A nanobody against CyaY, change by change

The target is the iron donor protein CyaY from Pseudomonadota.

Target sequence: MQFSVLCEQFLENLAQELEIKDKQSNLEIEYSDGVLNITIVETGKMYVINRNSGNQKIWFSSPFSGTDYFAFNQQQKQWLSAKDIELSSKLTAELKNYLT

Starting nanobody, numbered sequentially rather than by an antibody scheme: EVQLVESGGGLVQPGGSLTLSCAASGFTSSIELMAWYRQAPGKKRELVAGVFENGNAFYMDSVKGRFTISRDNAKNSVYLQMNSLRAEDTAVYYCAAAGSDSGPGFYWGQGTLVTVSS

This is the structural model for those sequences.
């Protein structure tokens, strides 16, 4: 499966999952064309999670933890950082207090 | 001190063109992403286009084929060439940048107004 398809499926699904979990509407979630924007309504702070086809990775920008890159691991079927951190888990952990 | 300074906004007729410019200063490391967002009156700020340090660009569907983003890494500057402008493109356009490993979040300019009107 090509990088662009894997990436789009992952980011679109992640956006949908966050919308479901955000029962109090603490987040504004927008996905379009490989860019996932998540704004914390209370503070205006923004995540940008974006396809980078130039290096076949997802670029992750957090208002709390800064930037990182995630590559798809074929064996685990997960998007992992260089330190083996899974993207969805990292994002959910950082947003924990907003997703309750 | 990080600063982003936009220029090039103005009044233009439908079908016209404008070029927006933004210069960034004060970053201590390379800028991974430079982007343009816009906000029309009463609307949410929305992404328009972005370009990574490696030159990979992306666009929202509503502007594909009409707008072109480019950057000059030596000057830490990003440009938005806007062609075939429409009334719905009327907005304040904001430059945004991110990419300091030591500094989380986006940095924003103060915005430049684009008005598309007869």
């Amino acid at each position: 499966m090509q990088f662009s398809v894997l990436c789009e499926q992952f980011l679109e699904n992640l956006a949908q999952e966050l919308e479901i979990k955000d029962k109090q509407s603490n987040l504004e979630i927008e996905y379009s064309d490989g860019v996932l924007n998540i704004t914390i309504v209370e503070t205006g702070k923004m995540y940008v999670i974006n396809r980078n086809s130039g290096n076949q990775k997802i670029w992750f920008s957090s208002p709390f933890s800064g930037t990182d890159y995630f590559a798809f691991n074929q064996q685990q079927k997960q998007w992992l950082s260089a330190k083996d951190i899974e993207l969805s888990s990292k994002l959910t952990a950082e947003l924990k207090n907003y997703l309750t | 001190e990080v600063q982003l300074v936009e220029s090039g906004g103005g009044l233009v007729q439908p079908g016209g063109s404008l070029t927006l410019s933004c210069a960034a200063s004060g970053f201590t490391s390379s800028i991974e992403l430079m982007a343009w967002y816009r906000q029309a009156p009463g609307k949410k700020r929305e992404l328009v286009a972005g370009v990574f340090e490696n030159g990979n660009a992306f666009y929202m569907d509503s502007v594909k084929g009409r707008f072109t983003i480019s950057r000059d890494n030596a000057k830490n500057s990003v440009y938005l060439q806007m062609n075939s402008l429409r009334a719905e493109d009327t907005a304040v356009y904001y430059c945004a940048a991110a990419g300091s490993d030591s500094g989380p979040g986006f940095y924003w300019g103060q915005g430049t107004l684009v008005t598309v009107s007869s």

All structures and outcomes here are computed predictions, and none has been tested by experiment.

The first step changes the binder's Phe58 to Lys and Pro104 to Ala. Phe58, in CDR2, rests against target Val35 and Asn50, while Pro104, in CDR3, lies against target Pro63 and Phe64. The variant underperforms in silico, so the starting design remains the parent sequence, the best so far and the base for further changes. The variant cannot be placed reliably on the target. Both changes give up a nonpolar ring, and either could be responsible.

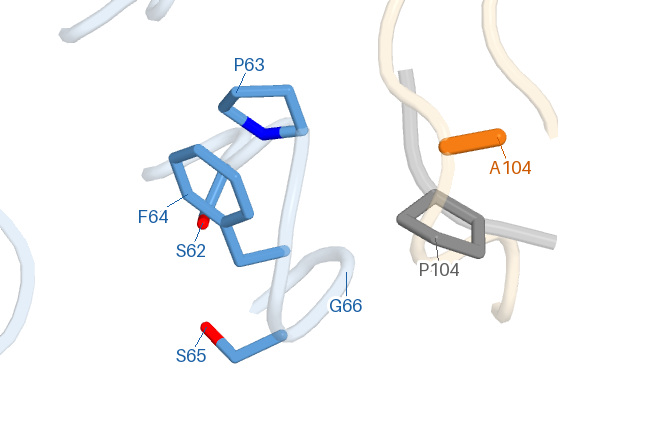
Pro104 to Ala is overlaid on the parent's pose near target Pro63 and Phe64, with the old side chain gray, the new one orange and target residues blue. The close-ups each come from a single predicted structure, whose polar contacts are dashed; the text goes by what most predictions agree on, which may be fewer bonds.

Next, Glu32 to Leu and Leu33 to Phe alter CDR1. Both original residues lean on target Trp59, and Glu32 also hydrogen bonds to it and to target Thr67. The predicted effect is strongly negative, and no dependable binding arrangement emerges. Leucine cannot make those hydrogen bonds, and phenylalanine may crowd the tryptophan.

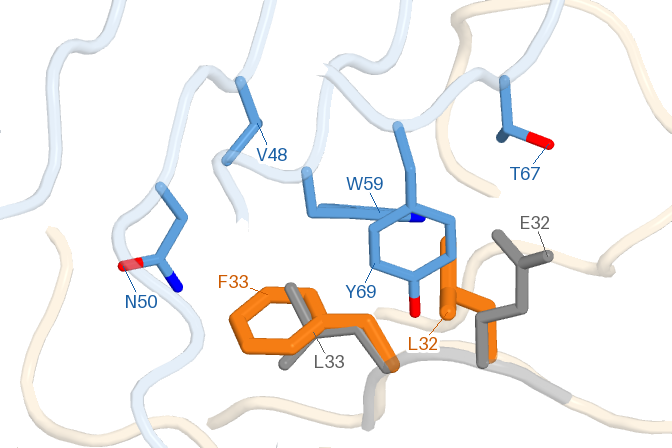
Glu32 to Leu and Leu33 to Phe are overlaid on the parent's pose near target Val48, Trp59 and Thr67.

Phe52 to Tyr and Phe58 to Tyr each add a hydroxyl to CDR2. Phe52 sits against target Asn50, Asn52 and Trp59, next to the patch covered by the binder's Phe58. The modelled interface deteriorates sharply, leaving the nanobody's position uncertain. A buried hydroxyl needs both room and a hydrogen-bond partner, which at least one of these sites may lack.

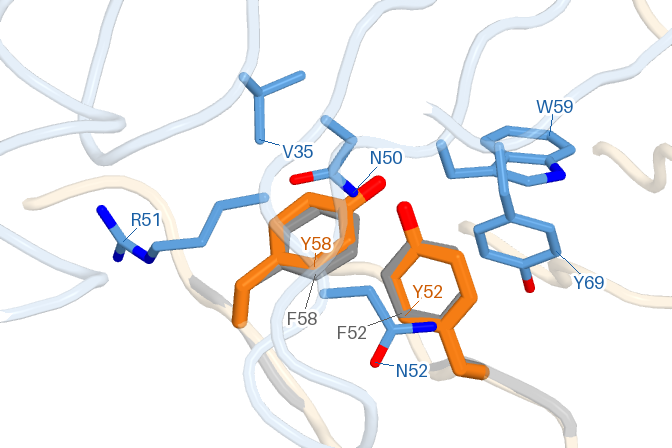
Phe52 to Tyr and Phe58 to Tyr are overlaid on the parent's pose near target Val35, Asn50, Asn52 and Trp59.

The fourth step pairs Glu32 to Met with Phe106 to Leu. Glu32 bonds to target Trp59 and Thr67, and Phe106, in CDR3, covers target Val48 and Trp59. The pair is predicted to be deleterious. There is no trustworthy placement from which to read new contacts, but the missing carboxylate and the smaller side chain at 106 are both plausible costs.

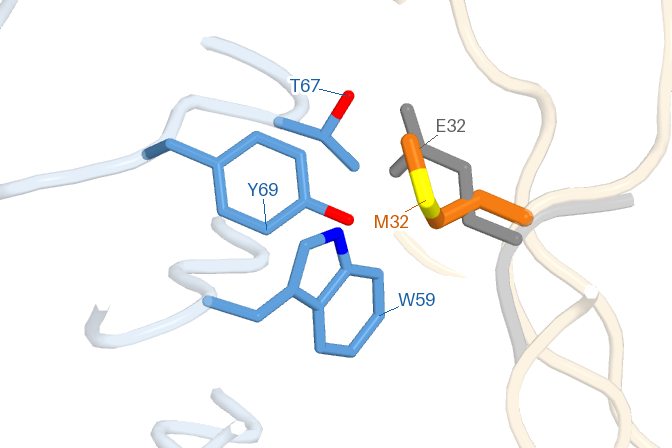
Glu32 to Met is shown with target Trp59, Thr67 and Tyr69.

Pro104 to Tyr, made alone, replaces the CDR3 ring that meets target Pro63 and Phe64. This variant underperforms in silico and has no well-defined docking position. Tyrosine may fit poorly here, or it may shift the loop's preferred shape.

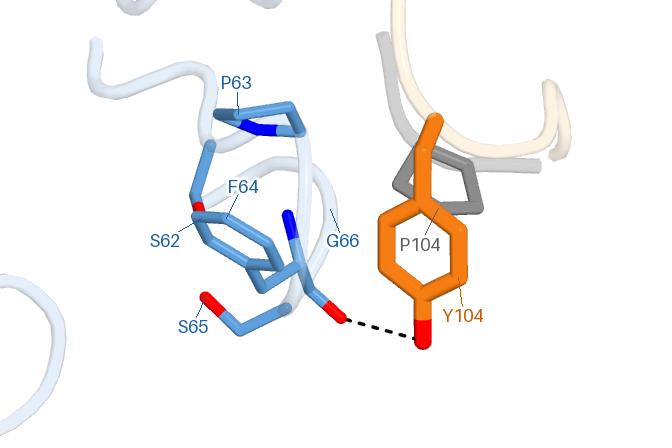
Pro104 to Tyr is shown beside target Ser62 through Gly66.

Phe58 to Ile and Phe106 to Tyr then alter two binder rings, the first lying on target Val35 and Asn50, the second on target Val48 and Trp59. The predicted effect is markedly negative, and the geometry of the complex is unresolved. Branched isoleucine may cover its patch less well than a flat ring, or the added hydroxyl may be unwelcome among nonpolar neighbours.

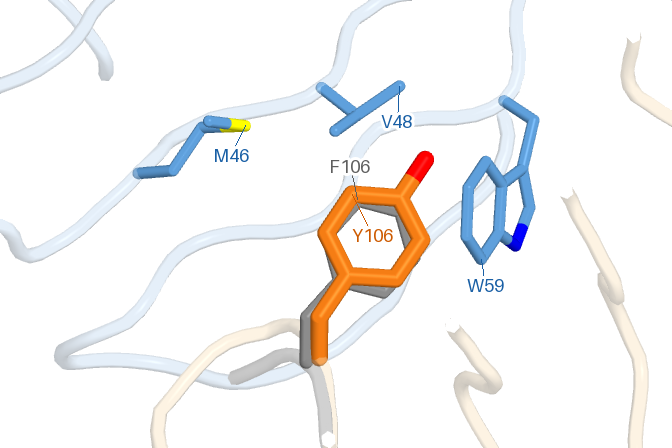
Phe106 to Tyr is overlaid on the parent's pose near target Met46, Val48 and Trp59.

The seventh step, Pro104 to Arg, again replaces the proline lying against target Pro63 and Phe64. The variant outperforms the parent sequence in silico and takes its place. Arg104 only grazes target Ser62, Pro63 and Gly66, so its contacts do not explain the gain. Simply removing proline is unlikely to be the reason, since tyrosine does that too. A flexible, water-friendly side chain may suit this spot.

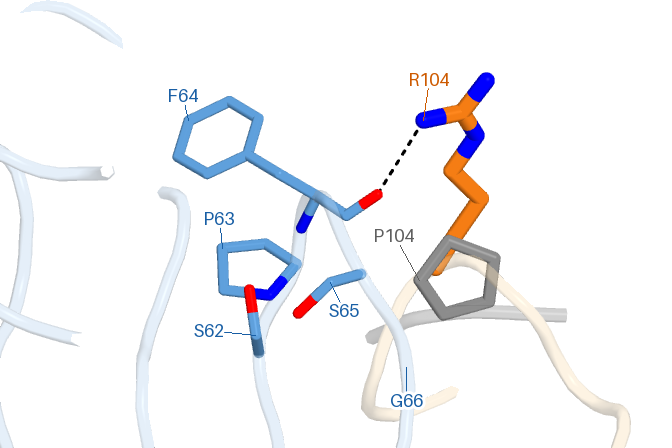
Pro104 to Arg is shown beside target Ser62 through Gly66.

On this new parent sequence, Phe58 to Asp replaces the ring over target Val35 and Asn50. The change is predicted to be highly deleterious and yields no credible placement. A short, charged side chain probably cannot cover the valine and is costly to strip of water. As a single change, it points to Phe58 more directly than the earlier pairs do.

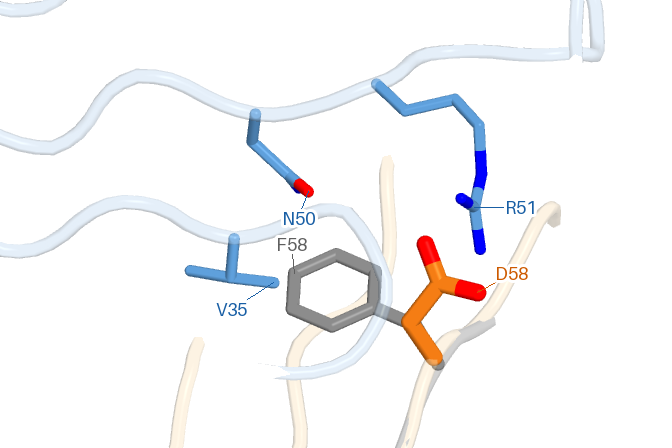
Phe58 to Asp is overlaid on the parent's pose near target Val35, Asn50 and Arg51.

Phe58 to Ile now comes with Ala98 to Leu. Phe58 contacts target Val35 and Asn50, and the methyl group of Ala98, in CDR3, touches target Trp59. The modelled interface deteriorates badly, with no settled arrangement to inspect. Leucine may be too large for the alanine's space, although losing the ring at 58 could be enough.

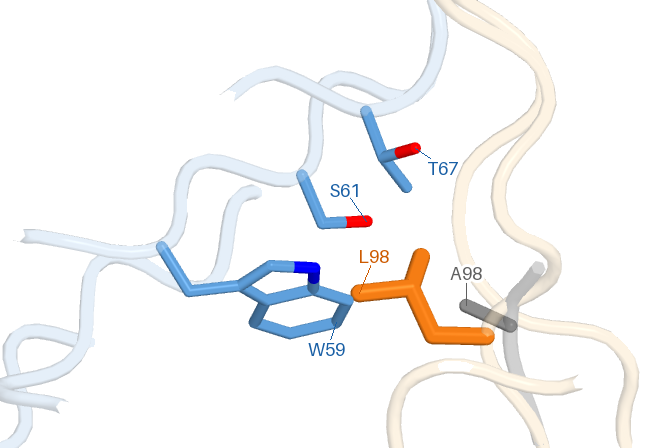
Ala98 to Leu is overlaid on the parent's pose near target Trp59, Ser61 and Thr67.

The tenth step combines Glu32 to Ser with Gly103 to Ser. Glu32 hydrogen bonds to target Trp59 and Thr67, whereas Gly103, in CDR3, just skims target Pro63 through Gly66. The variant underperforms by a wide margin in silico, and its contacts cannot be assigned with confidence. Serine may be too short to stand in for glutamate, though the change at 103 could also contribute.

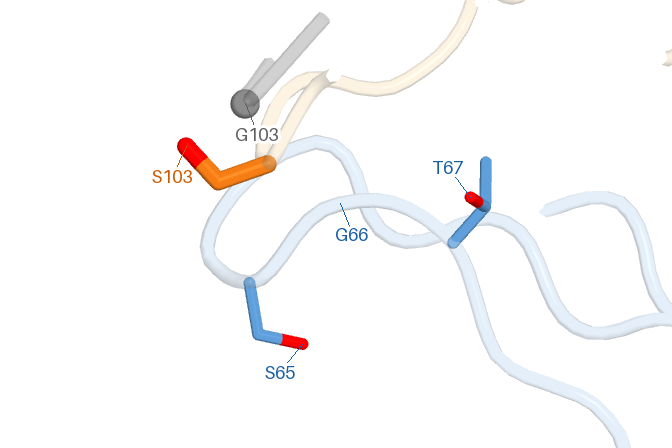
Gly103 to Ser is overlaid on the parent's pose near target Ser65, Gly66 and Thr67.

Asn56 to Glu and Phe106 to Met follow. Asn56, in CDR2, makes only slight contact with target Asn52, Ser53 and Gly54, while Phe106 lies on target Val48 and Trp59. The modelled interface improves greatly, and both changes enter the parent sequence. Glu56 settles against target Asn52 and Ser53, hydrogen bonding to the Ser53 side chain and to the backbone of Ser53 and Gly54. Met106 keeps the contact with target Val48 but loses Trp59. Backbone amides in a loop are good partners for a carboxylate, so the longer, charged Glu56 is a plausible source of the gain, but this step does not separate the two changes.

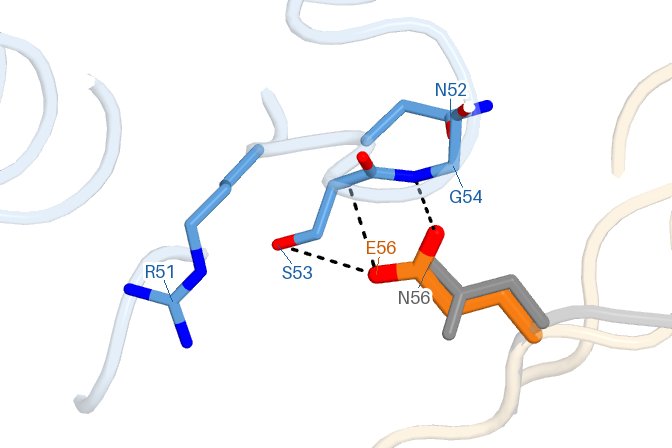
Asn56 to Glu is shown with target Arg51, Asn52, Ser53 and Gly54.

The twelfth step changes Phe52 to Leu and Gly105 to Leu. Phe52 spans target Asn50, Asn52 and Trp59, and Gly105, in CDR3, shares a backbone-to-backbone hydrogen bond with target Ser62. The predicted effect is strongly negative. Leu52 reaches only target Asn52, and Leu105 rests on target Pro63 without the backbone bond. Elsewhere, binder Glu32 switches its hydrogen bonds from target Trp59 and Thr67 to Asn52 and Tyr69, binder Glu56 stops leaning on target Asn52, and binder Arg45 meets target Met46. Such scattered differences suggest that the nanobody has shifted on the surface.

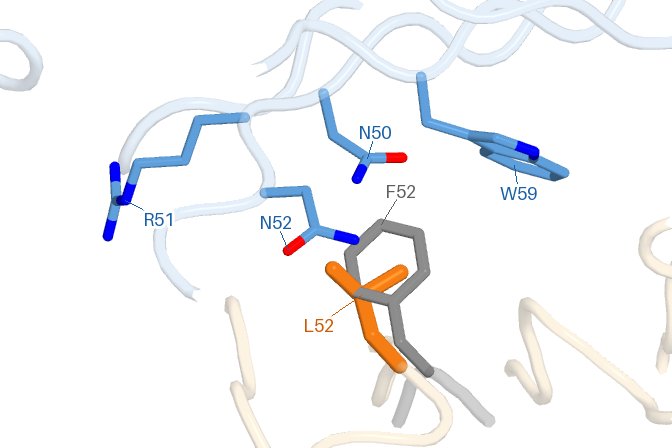
Phe52 to Leu is shown with target Asn50, Arg51, Asn52 and Trp59.

Ala98 to Leu is then made alone, enlarging the small side chain that touches target Trp59. It is predicted to be severely deleterious, and the nanobody no longer has a reliable position. With binder Phe58 intact this time, the result suggests that there is little spare room beside the tryptophan.

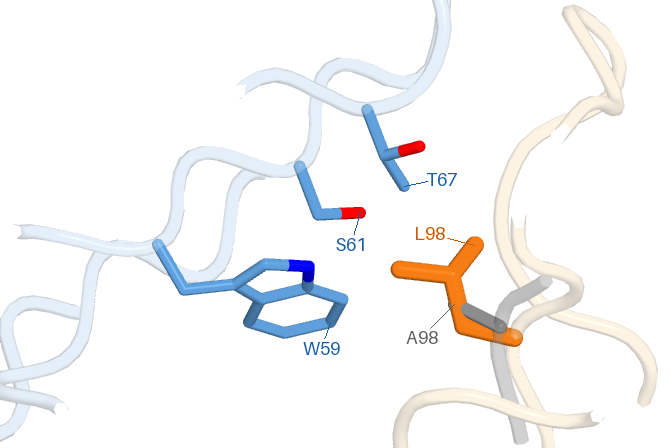
Ala98 to Leu is shown with target Trp59, Ser61 and Thr67.

Ser100 to Tyr and Ser102 to Arg enlarge two CDR3 residues that lightly brush target Thr67 and Gly66, respectively. The variant greatly underperforms in silico. Tyr100 still hardly reaches Thr67, and Arg102 only skirts target Ser65 through Asp68. Binder Glu32 trades its bond to target Thr67 for a bond and packing with Tyr69. The added bulk appears to gain little, but the contacts do not account for so large a drop.

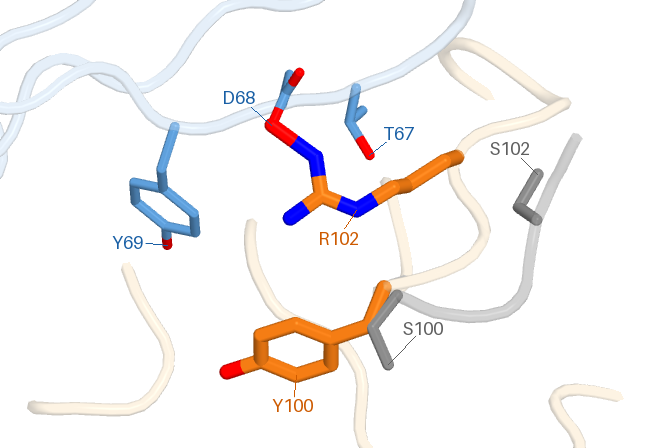
Ser100 to Tyr and Ser102 to Arg are shown near target Thr67, Asp68 and Tyr69, with the parent overlaid on the new pose.

The fifteenth step makes Leu33 to Ile and Glu56 to Asp. Leu33 touches target Trp59, and Glu56 engages the target loop from Asn52 to Gly54. The modelled interface deteriorates considerably. Ile33 still meets Trp59, and Asp56 keeps the bonds to the target's backbone but loses the packing and the bond to the Ser53 side chain. The bonds from binder Glu32 to target Thr67 and from binder Gly105 to target Ser62 also disappear. Aspartate may be one carbon too short, although the different branching at 33 could equally disturb the fit.

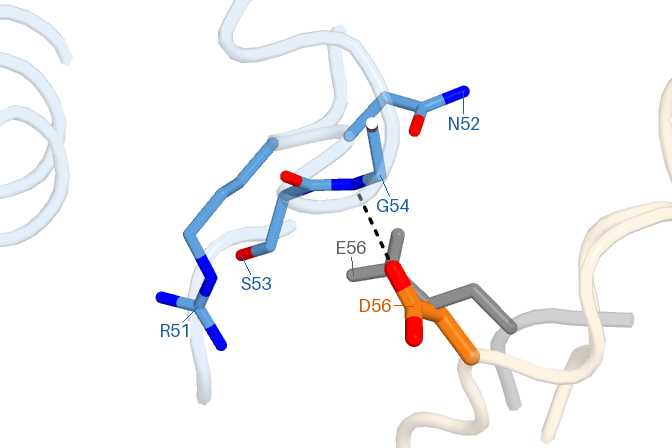
Glu56 to Asp is shown with target Asn52, Ser53 and Gly54.

Asn54 to Asp is next combined with Met106 to Phe. Asn54, in CDR2, hydrogen bonds to target Asn52, and Met106 rests on target Val48. The predicted effect is negative. Phe106 regains target Trp59, but Asp54 loses the hydrogen bond, and the binder's framework Lys44 parts from target Glu28. Unlike asparagine, aspartate has no side-chain donor, which may explain the lost bond. How much each change costs remains open.

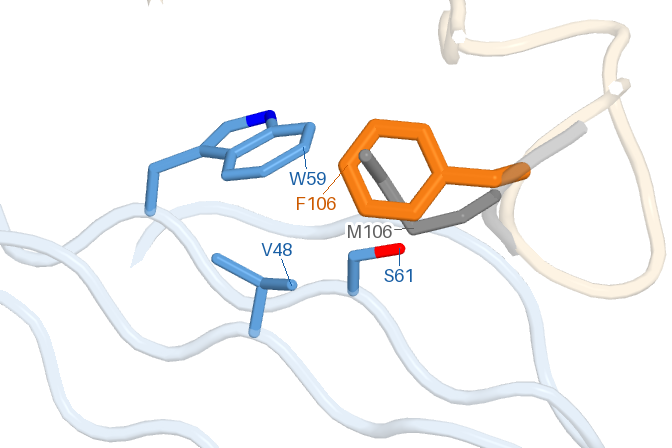
Met106 to Phe is shown with target Val48, Trp59 and Ser61.

Glu53 to Asp and Gly103 to Pro make up the seventeenth step. Glu53, in CDR2, has no consistent contact with the target, and Gly103 passes lightly along target Ser62 through Gly66. The pair is predicted to be beneficial and joins the parent sequence. Asp53 likewise has no steady partner, whereas the backbone of Pro103 hydrogen bonds to that of target Gly66. Binder Met106 now reaches target Trp59, and binder Glu32 lets go of target Thr67. Proline may hold CDR3 in a shape suited to backbone pairing, though an indirect effect of Asp53 cannot be excluded.

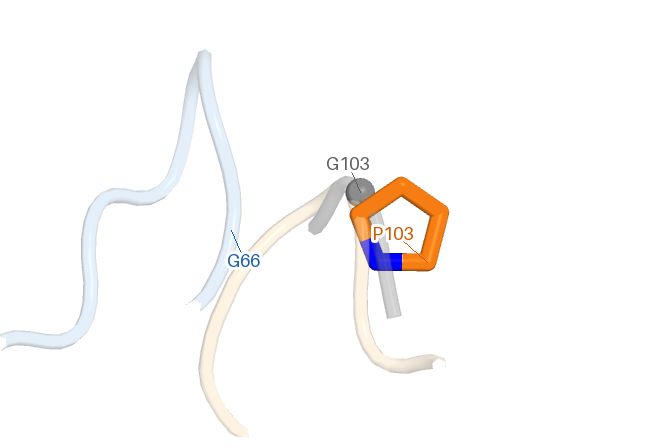
Gly103 to Pro is shown with target Gly66.

Glu32 to Leu then accompanies Arg104 to Pro. Glu32 lies against target Trp59 and hydrogen bonds to it, while Arg104 only brushes target Ser62 and Pro63. The variant underperforms heavily in silico and cannot be positioned with confidence. Proline at 104 is compatible with the starting interface, so suspicion falls more on the loss of Glu32, but consecutive prolines at 103 and 104 could also strain the loop.

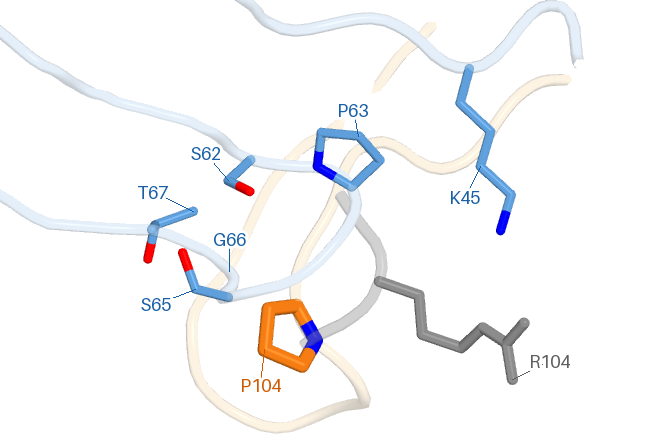
Arg104 to Pro is overlaid on the parent's pose near target Ser62, Pro63, Ser65 and Gly66.

The best design of the series comes from the seventeenth step. It carries Glu53 to Asp, Asn56 to Glu, Gly103 to Pro, Pro104 to Arg and Phe106 to Met. Its interface is predicted with confidence, and it far outperforms the starting nanobody in silico.

Final sequence: EVQLVESGGGLVQPGGSLTLSCAASGFTSSIELMAWYRQAPGKKRELVAGVFDNGEAFYMDSVKGRFTISRDNAKNSVYLQMNSLRAEDTAVYYCAAAGSDSPRGMYWGQGTLVTVSS

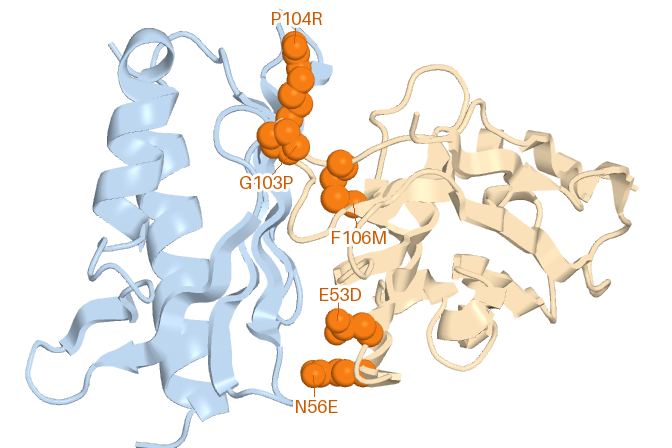
The final complex is shown with the target pale blue, the binder pale orange and side chains that differ from the start as orange spheres.

The predictions favor a binder that closely surrounds target Trp59, using Glu32, Leu33, Phe52, Ala98 and Met106. Position 98 appears to need a small side chain, and position 106 suits a nonpolar one that also covers target Val48. Every variant lacking Glu32 or Phe52 fares worse, although each carries a second change. The best design keeps the hydrogen bond from Glu32 to target Trp59 and does without the one to Thr67.

Beside this core, the predictions favor phenylalanine at binder position 58, over target Val35 and Asn50, and polar partners for the target's Asn52 to Gly54 loop, namely asparagine at binder position 54 and glutamate at 56. In CDR3 they favor backbone pairing, with Gly99, Pro103 and Gly105 bonding to target Thr67, Gly66 and Ser62, respectively, and they prefer arginine to proline or tyrosine at 104. The binder's framework also takes part, though no step tests it. Tyr37 bonds to target Asn37, Leu47 and Trp108 cover target Val35 and Met46, and Lys64 forms a salt bridge with target Asp33.

The clearest things to avoid, each isolated by a single change, are the bulk of leucine at 98, aspartate at 58 and tyrosine at 104. Paired changes also argue against adding hydroxyls to the interface phenylalanines or enlarging the serines at 100 and 102. Overall, the predictions favor closely fitted, mostly nonpolar side chains on the target's strands and well-placed hydrogen bonds to the loops beside them.